Reading a three-helix binder against an XRE family transcriptional regulator

The target is an XRE family transcriptional regulator, possibly just one domain of it. Proteins of this family typically bind DNA through a helix-turn-helix. Here is the target sequence: MEHLRRLRKVINWLIFKEIAENERALAETLGYTKSSFSQIATGKVPLSEKFMKRICSLDENINFVWLQSGEGEMFLSNNLNSEDGGVAVPKDAWEIIKQQAESLSARDKQIDELMEMLKEQIQENKKINARREGNASSAVAV

The binder is a 93-residue minibinder with three helices, and it starts out as: SDERERQIRRTVALLMRLARLLLRRGRREARARRAAAGDDEDEEEREEREEEEEEEIQSSTRATVFAVAREAAAAMPAADQERFVHLFLDAMA

Folding the sequences together gives this model.
Amino acid sequence: MEHLRRLRKVINWLIFKEIAENERALAETLGYTKSSFSQIATGKVPLSEKFMKRICSLDENINFVWLQSGEGEMFLSNNLNSEDGGVAVPKDAWEIIKQQAESLSARDKQIDELMEMLKEQIQENKKINARREGNASSAVAV
Amino acid sequence: SDERERQIRRTVALLMRLARLLLRRGRREARARRAAAGDDEDEEEREEREEEEEEEIQSSTRATVFAVAREAAAAMPAADQERFVHLFLDAMA
Repeated sequence: MEHLRRLRKVINWLIFKEIAENERALAETLGYTKSSFSQIATGKVPLSEKFMKRICSLDENINFVWLQSGEGEMFLSNNLNSEDGGVAVPKDAWEIIKQQAESLSARDKQIDELMEMLKEQIQENKKINARREGNASSAVAV
Repeated sequence: SDERERQIRRTVALLMRLARLLLRRGRREARARRAAAGDDEDEEEREEREEEEEEEIQSSTRATVFAVAREAAAAMPAADQERFVHLFLDAMA
């Protein structure tokens, strides 16, 4: 149970970092069918040490001992701020979201409202970050 | 820093609500397609199709939520990015 939650975190991280495009691509990279991979990820097939070593090999920053036992931290270093560790914003993230909504014939006001709230939250985070950077400099654009 | 933590957690909460609503919409639309088609498939064929539909709904939902999550993380300082990623991955697990 706990190890399956840790495995899911690793899978999601690899997709979030775009090391794998999606779970199907991840399974193929690891040499598994989507069905076999799903059975491991849901606990229908035991999670082997071989599988854990193989999935951890896709990113050197993943802590194998943490995946296996839960001891320590998920990541070996806080190297999330490197060029690749600093999360690049996909230039078309908002366009992808709009296309998916249109494709699904989305008239769901709740989703539209959530997207607007998320956009506002992202803008607020940008303001906080810009203010902190600006405090290190006396230059202010008024 | 309490303000920063609150903003990070709010962002994660909004992303999780988005994920749930996208799943609900995808499943509703899949049911509508099945009802409109009115097919009398074999039980085994129907189960396989429904599994494939659910996988596609899940995959599409993750793609959308992760795209927004990446944009949200990029708007944060590096230290906040680490905290956000831990909270987001835990919530998505």

The site on the target is mostly helical. One part is an early helix from R5 to F16, with K34 nearby. Another is a stretch from A93 to L104, and a third is a long helical stretch from Q110 to R132. Loops fill in the edges, around M74 to N81, V87 to V89, and S105 to D108. So there's a greasy middle (W13, F16, I97, L104, I111, L114, L118) with a lot of positive charge around it (R5, R8, K9, K34, K126, R132) and an acidic spot at D108.

In the starting model, the binder's helix 1 lies along the target's I111, L114 and L118. Helix 2 puts F66 and V68 on greasy target residues and R70 near F16. Helix 3 sets L89 against N12 and W13, and D90 beside R5 and K9.

Nothing here was measured in a lab: the structures and the outcomes are all computed. Each mutant below is compared with the template, meaning the best design so far.

When R to A at position 70, A to S at position 75 and A to V at position 78 are introduced into the template, predicted binding to the target declines. The template stays as it was. In it, the side chain of R70 in helix 2 hydrogen-bonds to the backbone of the target's I15 and F16, A75 touches K126, and A78 touches N81. The model can't place the mutant with confidence, so its new contacts can't be read. A likely factor is that alanine can't make arginine's hydrogen bonds, but three mutations came together.

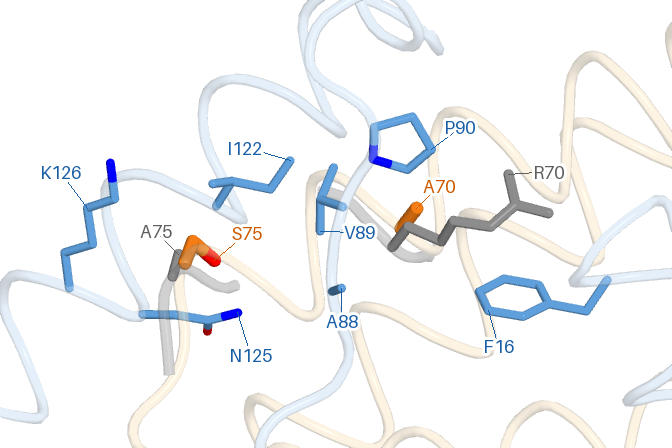
R70A and A75S in close-up, with the old side chains in gray, the new ones in orange and target residues including F16, V89, P90 and K126 in blue. Each close-up shows one of several predicted models, with close polar atoms joined by dashes; a bond that most other predictions lack is treated as absent in the text.

Next mutant: R to Q at position 28, V to S at position 68, A to G at position 78. Predicted effect: unfavorable for binding, so the template is kept. V68, in the middle of helix 2, sits against the target's I97 and L118, while R28 has only a marginal contact with D108 and A78 touches N81. Again the mutant has no trustworthy modelled position. Serine is small and polar, which probably suits that greasy pair poorly, though the other two mutations may share the blame.

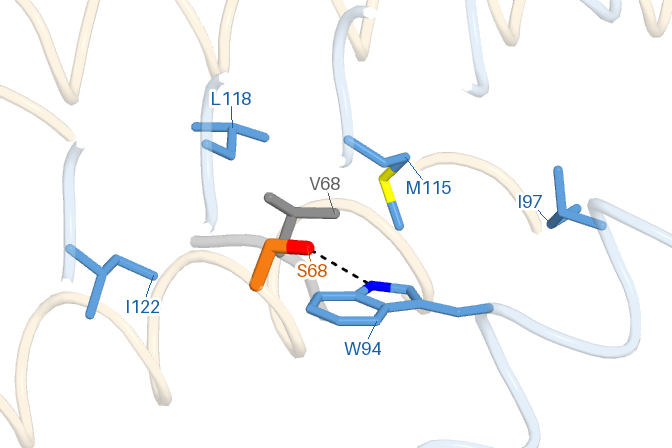
V68S in close-up, with the target's W94, I97, M115 and L118.

Here's my read on L to Y at position 89 with M to I at position 92: probably a loss in affinity, going by the prediction. The template doesn't change. L89 in helix 3 lies on the target's N12, W13 and M74, and M92 only grazes R8 and N12. The mutant's pose is too uncertain to show what Y89 or I92 would touch. Tyrosine is bulkier than leucine and carries a polar hydroxyl, which may fit badly here, but the pair can't be separated.

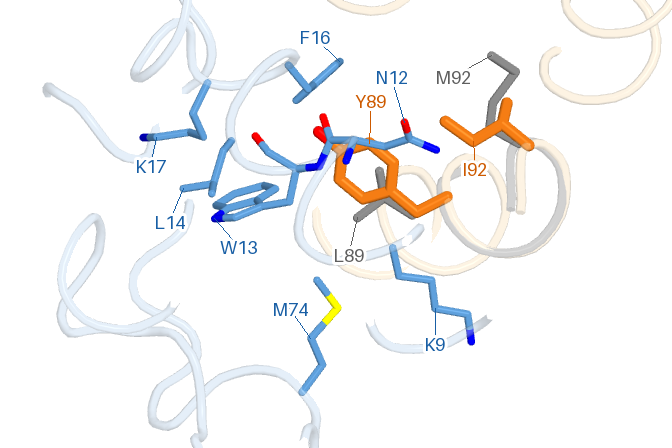
L89Y and M92I laid onto the earlier design's pose, near the target's N12, W13, F16 and M74.

When A to F at position 73 is introduced into the template, predicted binding to the target improves by a large margin, and this mutant becomes the new template. A73 in helix 2 has only a light touch on the target's F16 and V87. F73 rests firmly on both and adds N81. Meanwhile the binder's E71 loses a hydrogen bond to W94 and its contact with I122. This is a single mutation, so the gain belongs to it, probably because the larger side chain covers target surface that alanine leaves open.

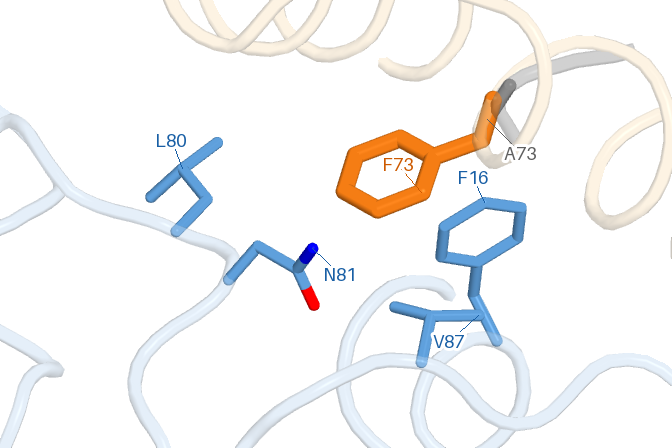
A73F in close-up, with the target's F16, L80, N81 and V87.

Next, E to P at position 55 together with D to V at position 90. Predicted effect: strongly unfavorable for binding, and the template is retained. E55, in helix 2, has a salt bridge with the target's K34, and P55 has no steady contact at all. D90 in helix 3 has salt bridges with R5 and K9, plus a hydrogen bond from its backbone to R5. V90 keeps only a contact with K9. Both mutations remove a negative charge facing positive target residues, which probably hurts, but the split between them is unknown.

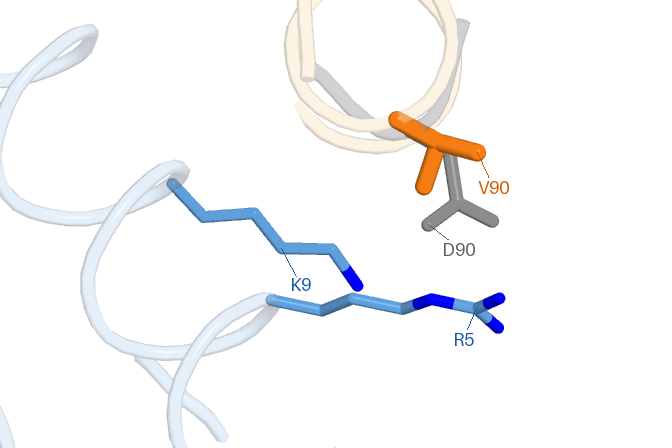
D90V in close-up, with the target's R5 and K9.

Here's my read on R to S at position 4, T to I at position 64 and E to T at position 82: probably a gain in affinity, as predicted, and the trio joins the template. At the start of helix 1, R4 sits close to the target's R132, while S4 hydrogen-bonds to it. In helix 2, T64 barely reaches Q100, while I64 covers Q100, A101 and L104. In helix 3, E82 touches N78, while the side chain of T82 hydrogen-bonds to N78's backbone and also meets L80. Easing the repulsion between two arginines may help, though no one mutation can claim the gain.

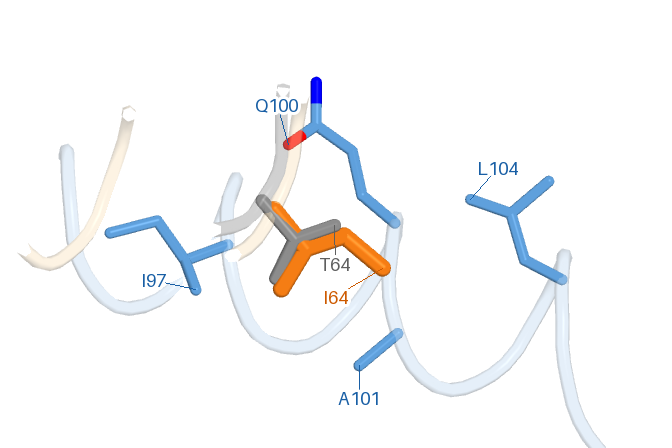
T64I in close-up, with the target's I97, Q100, A101 and L104.

When R to Q at position 25 and E to Q at position 29 are introduced into the template, predicted binding to the target improves, and both are carried forward. That's not obvious from the contacts. R25, in helix 1, has a salt bridge with the target's D108. Q25 has a hydrogen bond to D108 instead and still touches S105 and I111. E29 hydrogen-bonds to the backbone of A106, and Q29 makes only faint contacts there. On paper the mutant gives up more than it gains, so the contacts don't explain the result.

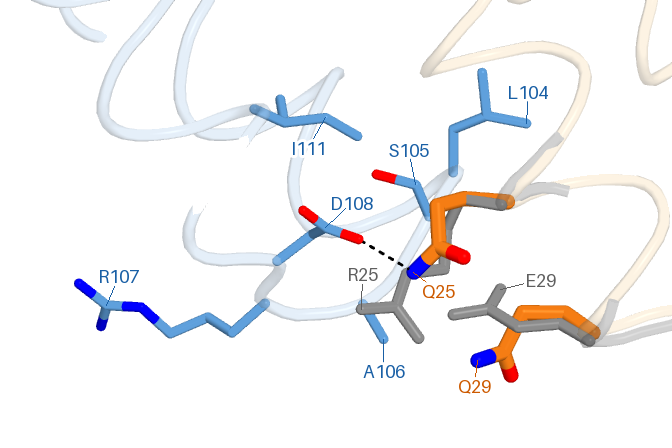
R25Q and E29Q in close-up, with the target's L104, S105, A106, D108 and I111.

Next mutant: L to M at position 89. Predicted effect: neutral for binding, so the template stands. L89 covers the target's N12, W13 and M74. M89 keeps N12 and W13, and swaps M74 for K9 and F16. The two side chains are both greasy and similar in size, which probably accounts for the tie.

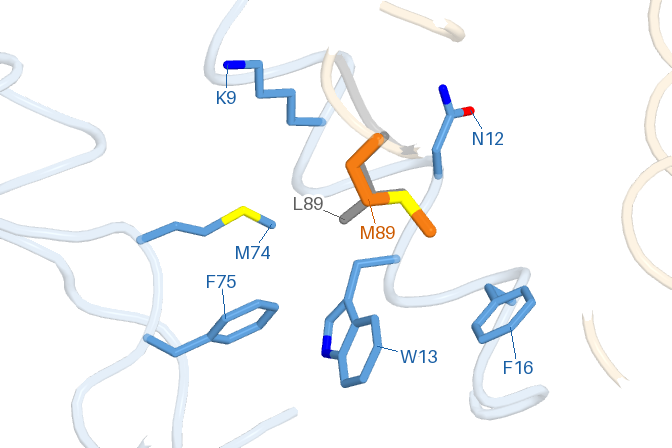
L89M in close-up, with the target's K9, N12, W13, F16 and M74.

Here's my read on R to V at position 70, T to L at position 82 and D to Y at position 90: probably a large loss in affinity, by the prediction. The template is unchanged. It has R70 hydrogen-bonded to the backbone of the target's I15 and F16, T82 to the backbone of N78, and D90 in salt bridges with R5 and K9. The mutant can't be positioned reliably, so whatever replaces those contacts is unknown. All three new side chains lack the polar or charged group they replace, or in tyrosine's case the charge, and that's a plausible common cause.

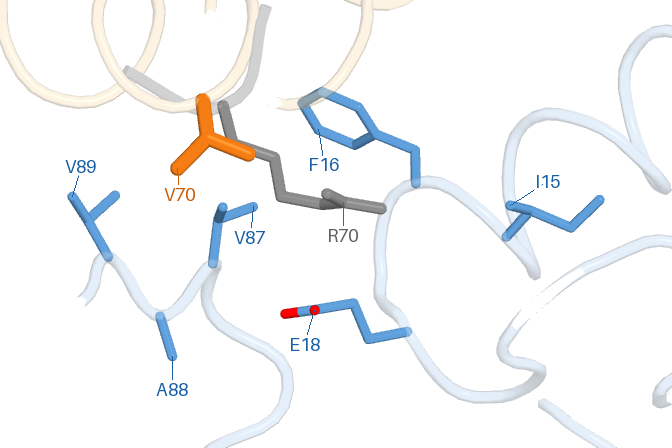
R70V laid onto the earlier design's pose, near the target's I15, F16, E18 and V87.

When E to V at position 71 and F to Q at position 73 are introduced into the template, predicted binding to the target holds steady, and the template isn't replaced. E71 touches the target's V89 and A93, and V71 touches V89 and I122. F73 covers F16, N81 and V87, while Q73 keeps only F16. The binder's Q7 also picks up a hydrogen bond to Q121. One mutation may be offsetting the other, but this mutant can't show it.

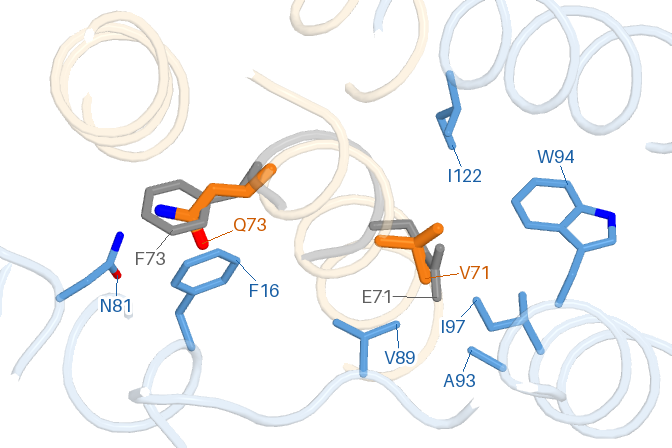
E71V and F73Q in close-up, with the target's F16, N81, V89, A93 and I122.

Next, M to N at position 92. Predicted effect: neutral for binding, and the template stays. M92, near the end of helix 3, only skims the target's R8 and N12. N92 has a hydrogen bond from its backbone to N12, while the neighboring D90 loses its salt bridge with R5. M92 had little contact to lose, which probably explains the small effect.

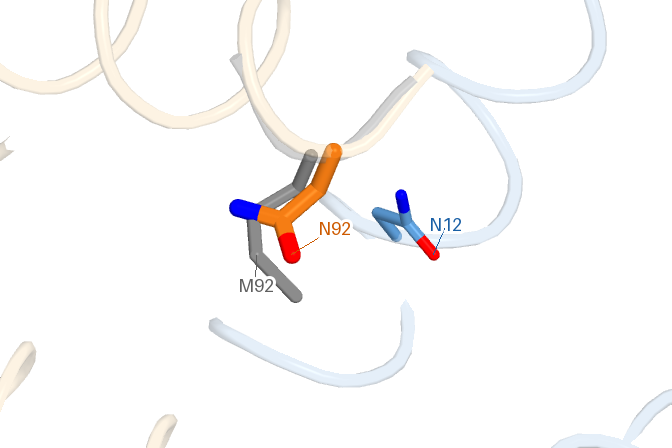
M92N in close-up, with the target's N12.

Here's my read on R to F at position 17 with Q to S at position 81: probably no real difference in predicted affinity, so neither is carried forward. R17 in helix 1 lies on the target's L114, and so does F17. Q81 in helix 3 hydrogen-bonds to N81 of the target, and S81 hardly reaches it. Serine's shorter side chain may explain that lost bond, but the loss doesn't show in the outcome.

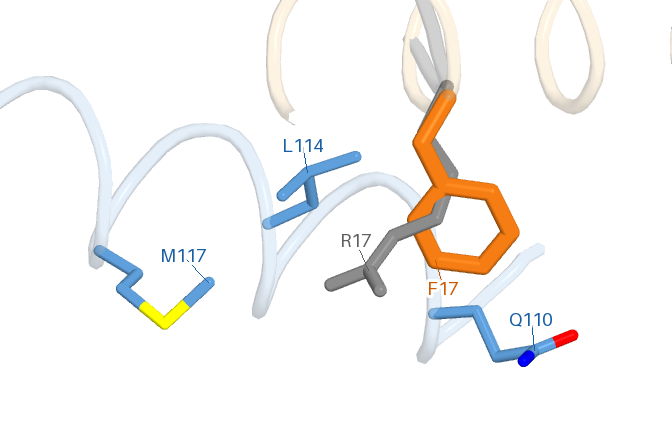
R17F in close-up, with the target's Q110, L114 and M117.

When Q to R at position 25 and A to S at position 74 are introduced into the template, predicted binding to the target declines, so Q25 and A74 remain. R25 regains the salt bridge with the target's D108 and adds a hydrogen bond to the backbone of A106. S74, like A74, makes only slight contact, near V89. The new contacts look richer, so they don't explain the drop.

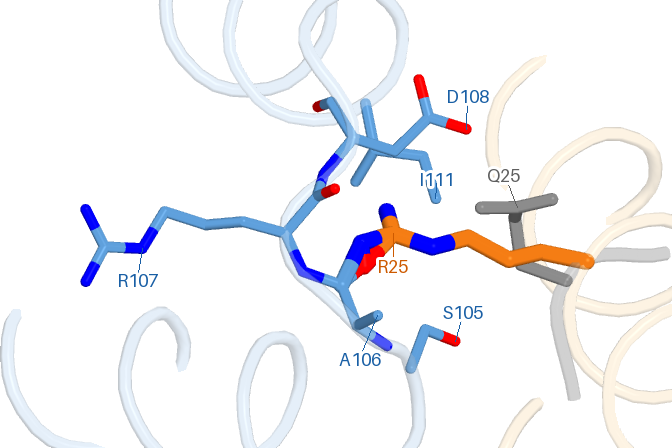
Q25R in close-up, with the target's S105, A106, D108 and I111.

Next mutant: L to R at position 21 and E to M at position 71. Predicted effect: favorable for binding, and both enter the template. L21 in helix 1 lies on the target's Q110 and I111. R21 keeps those contacts and adds a salt bridge with D108. In helix 2, E71 touches V89 and A93, while M71 also reaches W94 and I97. Opposite charges at D108 and a greasier side chain near W94 both make chemical sense, but the credit can't be divided.

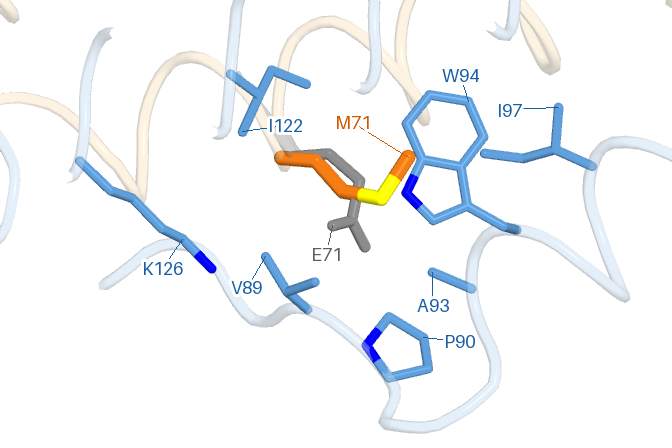
E71M in close-up, with the target's V89, A93, W94 and I97.

Here's my read on L to M at position 22 with V to F at position 68: probably no real difference in predicted affinity, and the template holds. M22 touches the target's L104 and I111 just as L22 does. F68 keeps V68's contacts with W94, I97 and L118 and adds M115. All of these side chains are greasy, so the chemistry at the surface probably changes little.

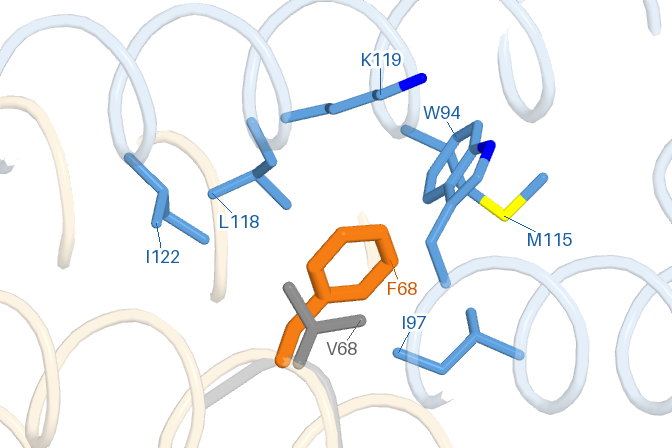
V68F in close-up, with the target's W94, I97, M115 and L118.

When D to E at position 90 is introduced into the template, predicted binding to the target holds steady, and D90 stays. D90 has a salt bridge with the target's K9. E90 has one with both K9 and R5, and the backbone hydrogen bond to R5 remains. Elsewhere, S4 loses its hydrogen bond to R132. The negative charge is the same in both, which probably explains the tie.

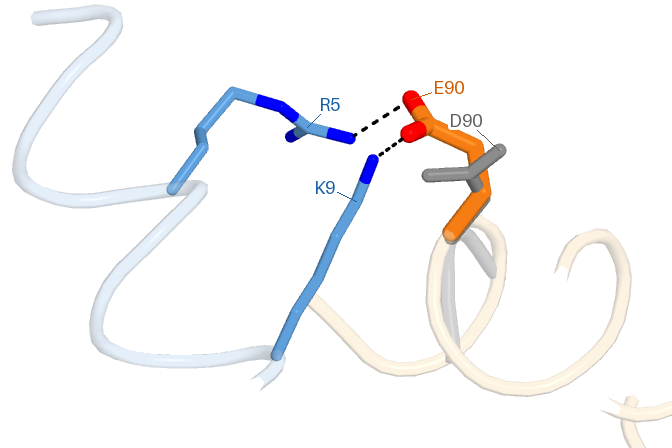
D90E in close-up, with the target's R5 and K9.

The overall best is therefore the mutant that brought in R21 and M71, on top of S4, Q25, Q29, I64, F73 and T82. It's predicted to bind far better than the start, and its modelled interface is confident: SDESERQIRRTVALLMRLARRLLRQGRRQARARRAAAGDDEDEEEREEREEEEEEEIQSSTRAIVFAVARMAFAAMPAADQTRFVHLFLDAMA

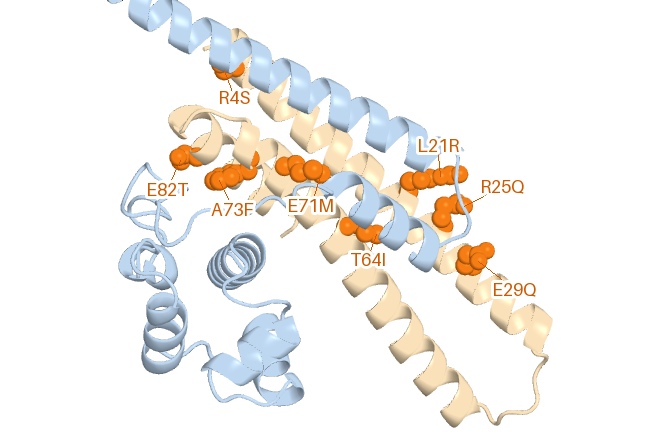
The whole final complex, with the target in pale blue, the binder in pale orange and the side chains that differ from the start as orange spheres.

So what does this target want from a binder? The predictions favor a greasy side chain at position 68, over I97 and L118, where V and F come out even and the mutant with S does worse. Position 89, over N12 and W13, takes L or M, while Y is doubtful. At position 73, F is the clearest single gain over A, though Q held level when V arrived at 71.

Around that middle, match the charges. Position 90 favors an acid, D or E, facing R5 and K9, and both mutants without one fall far behind. Keep R70 for the backbone of I15 and F16, since both mutants lacking it do worse, though always with other changes. E55 opposite K34 looks worth keeping too, on thinner evidence.

Some positions carry more doubt. S4, I64 and T82 arrived together, as did R21 and M71, so treat them as sets. Q is favored over R at 25 in both directions tried, each time with a partner mutation and without help from the contacts. That's a useful caution: a salt bridge in a model doesn't guarantee a better prediction. Avoid putting small polar residues on the greasy middle, and avoid removing the acid that faces R5 and K9.